The target is a helix-turn-helix transcriptional regulator from Bacillus, possibly a single domain of it: MLNIEDRYLLHMQLTKQRKMKIKEIAESVYRTPSLISRYFNGKCNVSAEVENALVNLNKDTPGI

The starting binder is an antibody Fv: VH: QVQLLESGGGLVQPGGSLRLSCAASGFTFSFYYMSWVRQAPGKGLEWVSGIQSKPPDTYYADSVKGRFTISRDNSKNTLYLQMNSLRAEDTAVYYCARLGYGLDDYILLDYWGQGTLVTVSS VL: QSVLTQPPSASGTPGQRVTISCSGSSSNIGSNDVSWYQQLPGTAPKLLIYKNNNRPSGVPDRFSGSKSGTSASLAISGLQSEDEADYYCSADGSKPYSDVFGGGTKLTVL

A model of the two together, with the target as the first chain:
Amino acid sequence: MLNIEDRYLLHMQLTKQRKMKIKEIAESVYRTPSLISRYFNGKCNVSAEVENALVNLNKDTPGI
Amino acid sequence: QVQLLESGGGLVQPGGSLRLSCAASGFTFSFYYMSWVRQAPGKGLEWVSGIQSKPPDTYYADSVKGRFTISRDNSKNTLYLQMNSLRAEDTAVYYCARLGYGLDDYILLDYWGQGTLVTVSS
Amino acid sequence: QSVLTQPPSASGTPGQRVTISCSGSSSNIGSNDVSWYQQLPGTAPKLLIYKNNNRPSGVPDRFSGSKSGTSASLAISGLQSEDEADYYCSADGSKPYSDVFGGGTKLTVL
Repeated sequence: MLNIEDRYLLHMQLTKQRKMKIKEIAESVYRTPSLISRYFNGKCNVSAEVENALVNLNKDTPGI
Repeated sequence: QVQLLESGGGLVQPGGSLRLSCAASGFTFSFYYMSWVRQAPGKGLEWVSGIQSKPPDTYYADSVKGRFTISRDNSKNTLYLQMNSLRAEDTAVYYCARLGYGLDDYILLDYWGQGTLVTVSS
Repeated sequence: QSVLTQPPSASGTPGQRVTISCSGSSSNIGSNDVSWYQQLPGTAPKLLIYKNNNRPSGVPDRFSGSKSGTSASLAISGLQSEDEADYYCSADGSKPYSDVFGGGTKLTVL
């Protein structure tokens, strides 16, 4: 499970760097936007499968 | 209480250099993405630069790229903006701002400093 | 030049409803949520509206926002003298971590 700092970084990279909406992120991992938002804020955990899927959304090199 | 305090503004000639500082307190500075936003006198706001917390990757508006350098010193809770090759159009109040969460976990510039004035003039 | 277009000024009398428009493009307002900032004279900007129509704690419900297509609007009902300020719209820009802002609207309360 990523610590709170690494969750913040992942959240910022997906939304500000890759321009994904929270709804799109949640859909990509088959979860609700509310759950994913609470996960990023450290208010809940998700399964390792879901967390790895979130990390993998960020694996491609962004276009700058 | 979150506080951001800018300093280092002043009068400088075109082509000159100036270094701005932003002292942060009341939060874990090293956690947050930080930004500089400027406001020319009587004009609107313009995003200038930002720096990520880890790794400390940097981002710049086209208008300042190659001339300005953002940096941070997490041991001093301080954000910096080194401004080189200054032009008259860089004249503005420069604000330090934090990228945080609002209500509903929405990402936004949630806290701003009071600003520091940079005047570029002969 | 500002990326988002706002009228340079607006005015009203106490108790009136005023609106401030913000016009952008598909790459900013059309694809992203809009925030509004209030800047009282001599102070830094303060968040007023986020996610198009959400108010942070402490912002009165007489402030509201809307978004349609590539345009957004801030509405102030029951106008009060303390509402005299500059108002800026904002959205995510096309570059990573960038923000775009409107040129600001000076609201005068007559």

The site centers on a helical stretch of the target from I4 to Q17, with the loop residues K19 and K21 and a second helical patch around S37 and N41. Binder residues carry H: or L: for heavy or light chain, target residues have no prefix, and numbering runs sequentially along each chain. All structures and binding effects here are computed, not measured. Each design is compared with the parent, the best design up to that point.

Does H:Y101→H, in CDR-H3, make the binder attach better? No, it is predicted to attach about as before, so the parent stays. Like tyrosine, histidine lies against Y8, H11 and N41 and hydrogen-bonds to H11. It adds a bond to N41 while H:D105 loses its own, so a smaller polar ring seems an even trade.

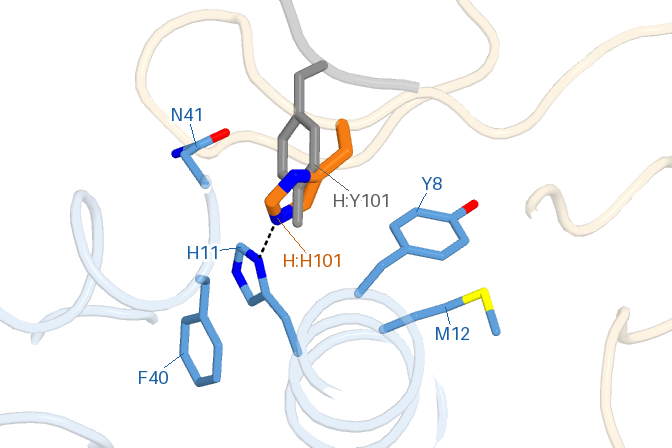
H:Y101→H near Y8, H11 and N41, with the old side chain gray, the new one orange and target residues blue. Only one of the repeated predictions is pictured each time, with dashes for its possible hydrogen bonds; only those that persist from model to model count as bonds in the text.

Would H:Y33→K, in CDR-H1, be worth keeping? No, predicted binding declines. The tyrosine hydrogen-bonds to Y8 through its backbone, whereas the lysine design has no reliable placement. Lysine has the same backbone, so the cause may be the lost ring or a positive charge near K16.

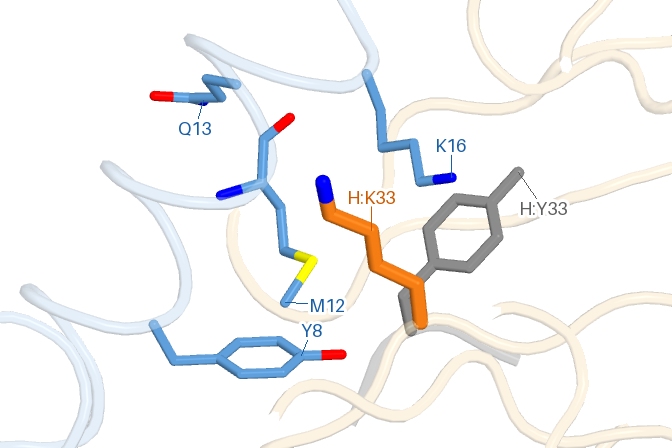
H:Y33→K laid onto the parent's pose, with Y8, M12, Q13 and K16.

Is the design combining H:I107→S and L:G93→K worse than the parent? Yes, it is predicted to be worse. The CDR-H3 isoleucine covers H11, M12, T15 and K16, and the CDR-L3 glycine makes a backbone hydrogen bond to K19. The new design's pose is uncertain. Serine gives up nonpolar surface and lysine brings like charge toward K19, but neither can be blamed alone.

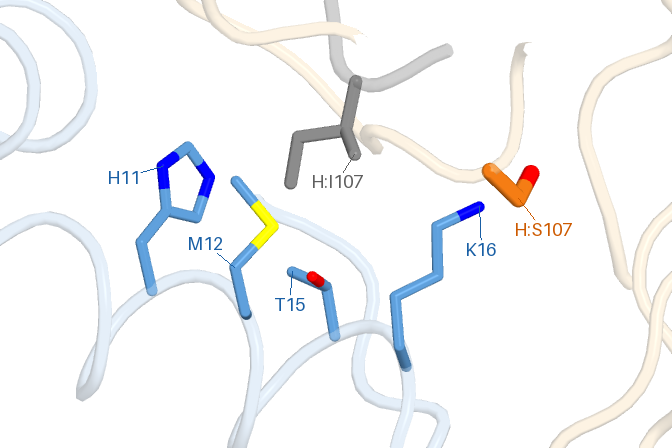
H:I107→S laid onto the parent's pose, with H11, M12, T15 and K16.

With L:D92→Y in CDR-L3, does the binder hold on as well as before? No, it is expected to hold on less well. The aspartate forms a salt bridge with K16, which a neutral tyrosine cannot replace. No dependable pose emerges, and the missing charge pair is a likely reason.

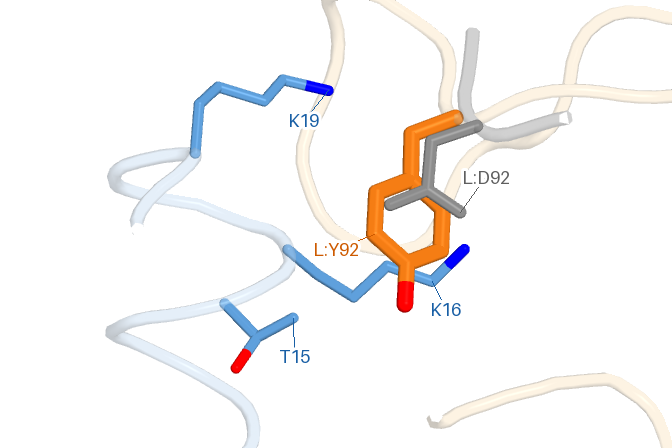
L:D92→Y with T15, K16 and K19.

Does L:S31→Y, in CDR-L1, improve attachment? No, the prediction is about the same, and the parent stays. Tyrosine keeps serine's backbone hydrogen bond to K21, leans on K19, and bonds to E24 and the K19 backbone. These extra contacts at the rim bring no clear benefit.

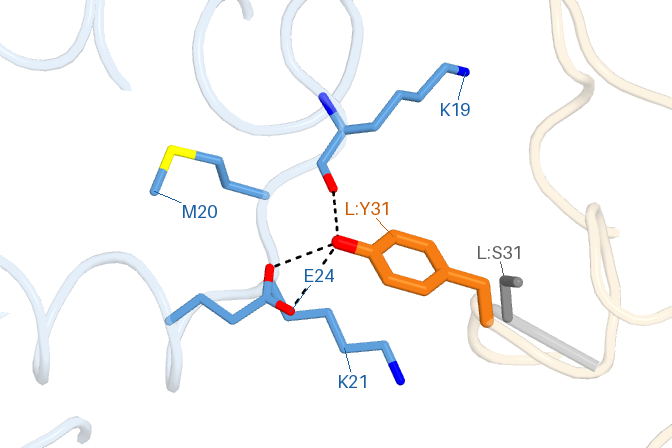
L:S31→Y with K19, M20, K21 and E24.

Would L:S31→D be worth adopting? Not especially, as predicted binding barely changes. The backbone bond to K21 goes, and the aspartate only grazes that lysine, forming no salt bridge. With serine, tyrosine and aspartate all comparable, the position looks permissive.

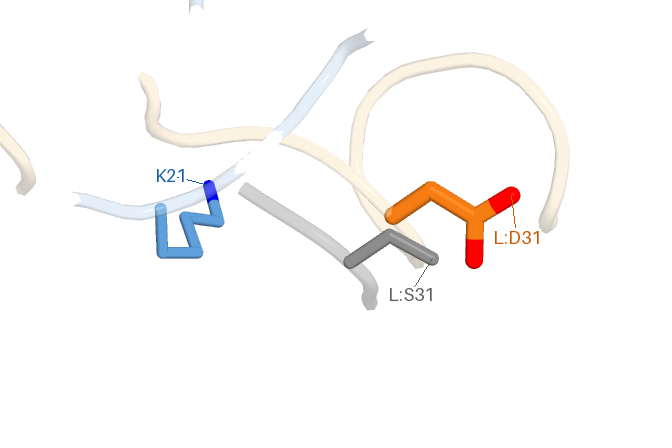
L:S31→D beside K21.

Is L:Y97→A, in CDR-L3, worse than the parent? No, they are comparable in the prediction, and tyrosine stays. Alanine loses the ring's contacts with M12, K16 and Q17 but keeps the backbone-to-backbone hydrogen bond with K16. Meanwhile H:Q52 reaches M12 and bonds to Q13 and Q17, which may compensate.

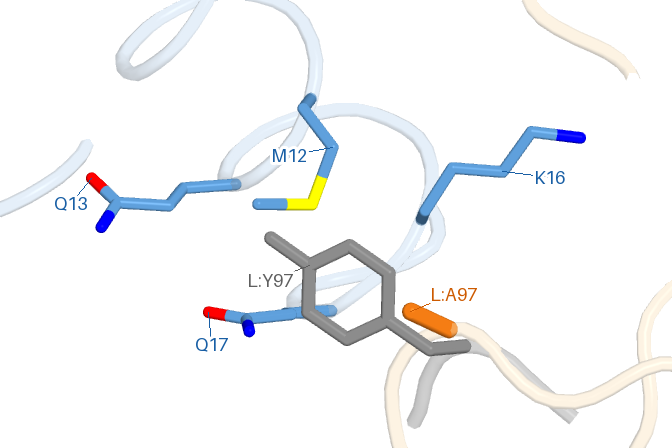
L:Y97→A with M12, Q13, K16 and Q17.

Does the binder hold on as well after H:I107→P? Yes, it is predicted to hold on even better, and this becomes the parent. Proline keeps H11 and M12 while giving up T15 and K16. Fewer contacts do not explain a gain, but proline restricts the backbone and may steady CDR-H3 in a useful shape.

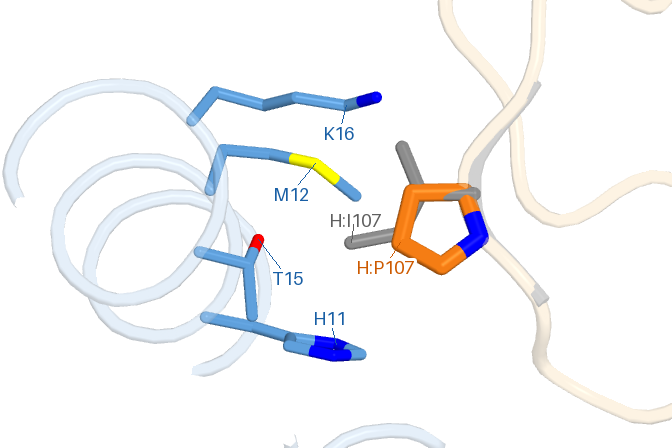
H:I107→P with H11, M12, T15 and K16.

Does L:Y97→E make the binder attach better? No, it is predicted to attach far less well. Where tyrosine rests on M12, K16 and Q17, the glutamate design cannot be placed with confidence. Since alanine is tolerated in the earlier parent, losing the ring is probably not the whole story. A charge beside nonpolar M12 may be costly, even with K16 nearby.

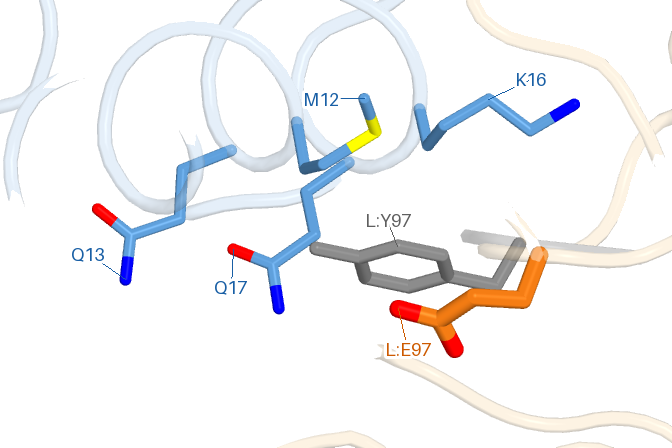
L:Y97→E with M12, Q13, K16 and Q17.

Would H:Q52→E, in CDR-H2, be worth keeping? Yes, predicted binding improves, and it is carried forward. Glutamine sits against L9, while glutamate only brushes Q13 and Q17. Elsewhere, H:D105 settles against K43 and the L:S98 backbone bonds to K19. Negative charge may suit this lysine-rich face, though the glutamate makes no salt bridge itself.

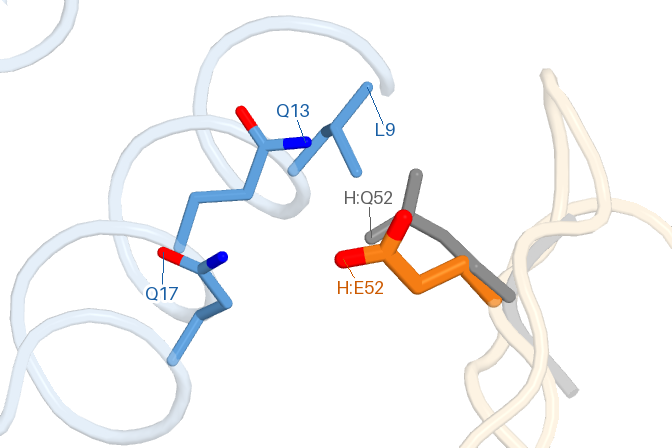
H:Q52→E with L9, Q13 and Q17.

Is L:Y97→L worse than the parent? Yes, far worse by prediction. No trustworthy pose replaces the one in which tyrosine meets M12, K16 and Q17. Leucine is uncharged, so charge cannot explain both losses here. Perhaps a flat ring fits and alanine stays out of the way, while leucine and glutamate crowd the backbone bond to K16, although the alanine result comes from a different parent.

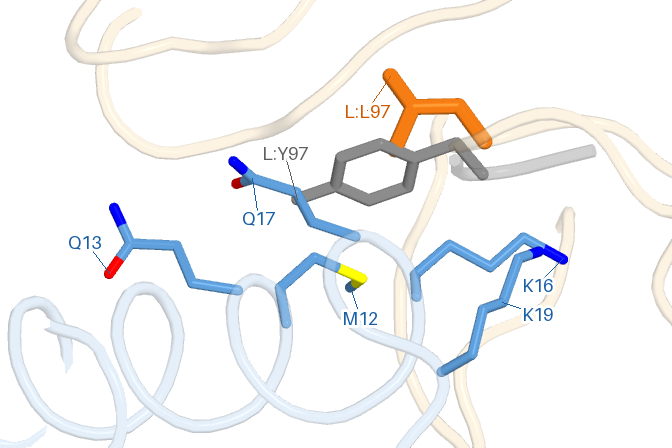
L:Y97→L with M12, Q13, K16, Q17 and K19.

Does the binder hold on as well with H:P107→F? No, its modelled hold is weaker. Phenylalanine keeps H11 and M12, adds Y8 and T15, and leaves K16, which proline touches in this parent. H:E52 gains bonds to Q13 and Q17, but H:Y33 loses its bond to Y8 and H:Y101 comes off M12. The bulky ring seems to disturb its neighbors, and proline's restraint is gone.

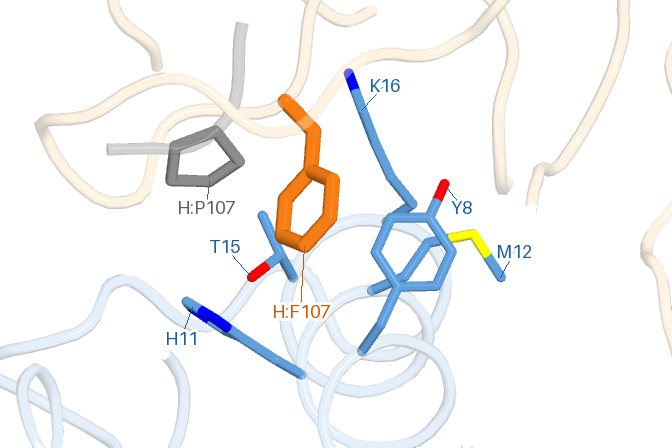
H:P107→F with Y8, H11, M12, T15 and K16.

Do H:M34→I and H:D105→T together improve attachment? Yes, the design is predicted to attach better, and both enter the parent. Position 34, in CDR-H1, has no steady target contact before or after. In CDR-H3, threonine stays against N41 but gives up aspartate's hydrogen bond to it and the salt bridge with K43. The contacts do not explain the gain, and neither replacement can take the credit alone.

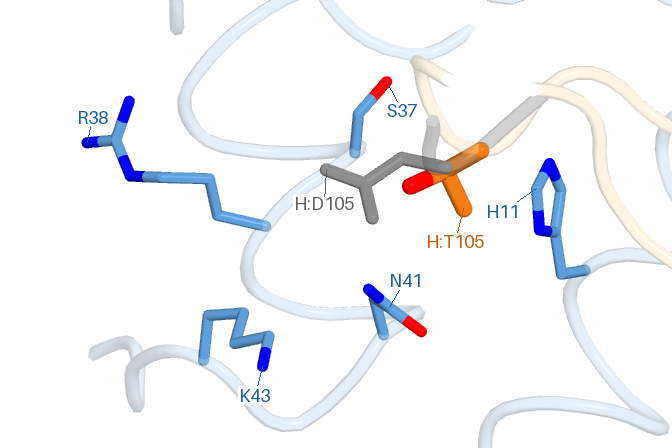
H:D105→T with H11, S37, N41 and K43.

Would H:Y32→E, in CDR-H1, be worth adopting? No, predicted binding declines sharply. The tyrosine lies against Y8, and with glutamate the pose becomes unreliable. A carboxylate is probably a poor substitute for that ring-to-ring contact, and it adds negative charge toward the end of the helix that carries E5 and D6.

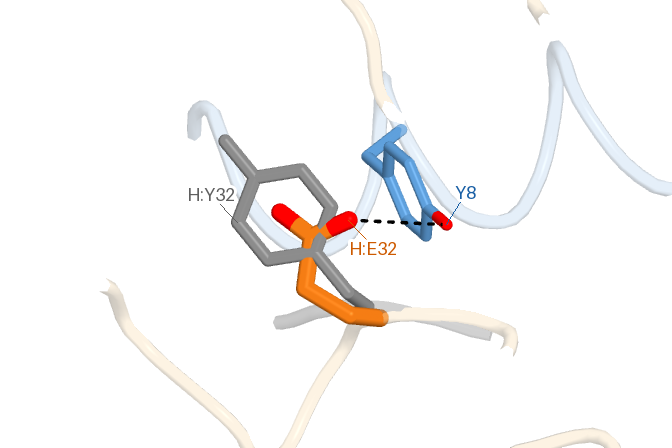
H:Y32→E beside Y8.

Is H:D57→S, in CDR-H2, worse than the parent? No, it is predicted to be better and becomes the new parent. Neither residue touches the target steadily, so the contacts offer no explanation. An indirect effect on loop shape or local charge is possible.

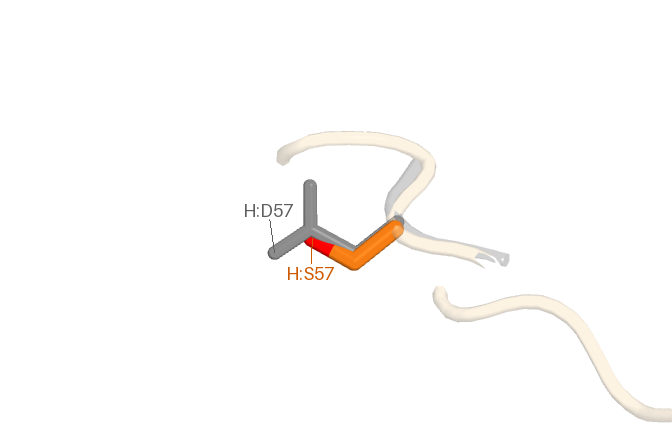
H:D57→S, with no target residue close enough to be drawn.

Does the binder hold on as well after H:G100→F, in CDR-H3? No, it is expected to hold on far less well. Glycine only skims M12, yet the phenylalanine design finds no convincing pose. The loop may need glycine's backbone freedom, or may have no room for a ring.

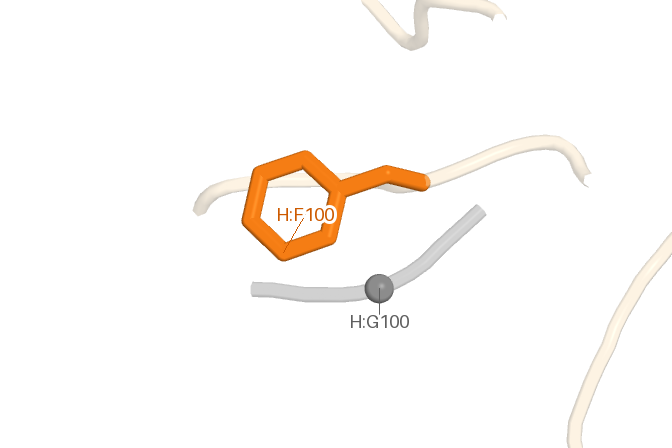
H:G100→F, with no target residue near enough to show.

Does H:Y101→F make the binder attach better? No, it is predicted to attach less well. Tyrosine here touches Y8, H11 and M12 and hydrogen-bonds to H11. Phenylalanine, lacking the hydroxyl, touches only Y8 and N41. Histidine keeps the H11 bond and is tolerated in the starting design, which suggests that this bond matters.

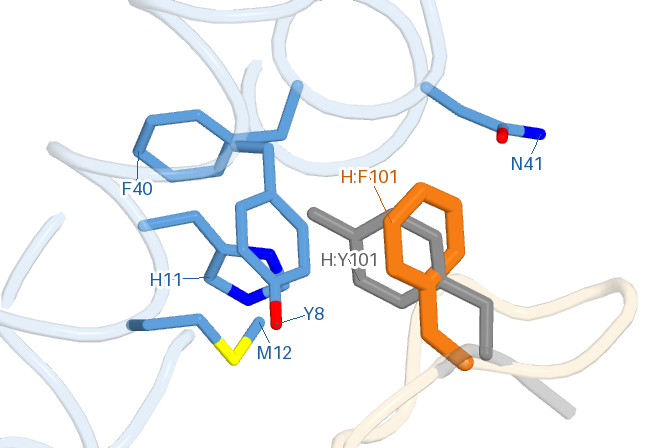
H:Y101→F with Y8, H11, M12 and N41.

The best design overall carries H:M34→I, H:Q52→E, H:D57→S, H:D105→T and H:I107→P. It is predicted to bind far better than the start, with moderate confidence in the modelled interface. Its sequence is: VH: QVQLLESGGGLVQPGGSLRLSCAASGFTFSFYYISWVRQAPGKGLEWVSGIESKPPSTYYADSVKGRFTISRDNSKNTLYLQMNSLRAEDTAVYYCARLGYGLDTYPLLDYWGQGTLVTVSS VL: QSVLTQPPSASGTPGQRVTISCSGSSSNIGSNDVSWYQQLPGTAPKLLIYKNNNRPSGVPDRFSGSKSGTSASLAISGLQSEDEADYYCSADGSKPYSDVFGGGTKLTVL

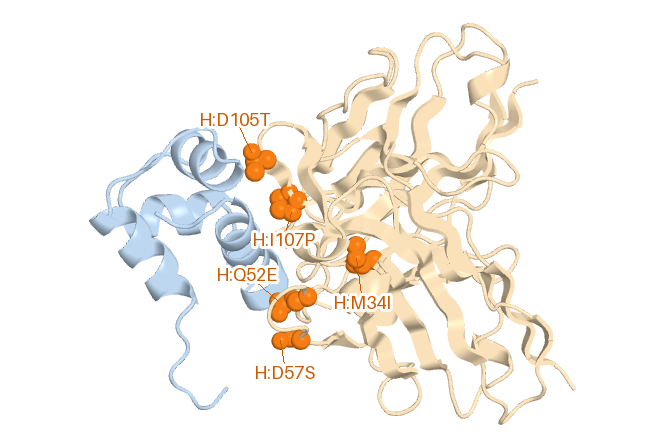
The final complex, with the target pale blue, the binder pale orange and the side chains that differ from the start as orange spheres.

For this target, the predictions favor a binder that covers Y8, H11 and M12 and pairs with K16. H:F31, H:Y32 and H:Y33 gather at Y8, and charged replacements at the latter two fare poorly. H:L99 covers M12 and K16. Position H:101 appears to need a ring that can hydrogen-bond to H11, with glycine at H:100 and compact proline at H:107. On the light chain, the predictions favor aspartate at L:92 for the K16 salt bridge and tyrosine at L:97, whose backbone also bonds to K16. Alanine is tolerated there in the starting design, but leucine and glutamate are best avoided.

Around that core, glutamate at H:52, serine at H:57 and the pairing of H:I34 with H:T105 are favored for less clear reasons, while L:31 accepts varied side chains. Bulky rings at H:100 and H:107 are disfavored, and a larger set of contacts is not in itself a sign of better predicted binding.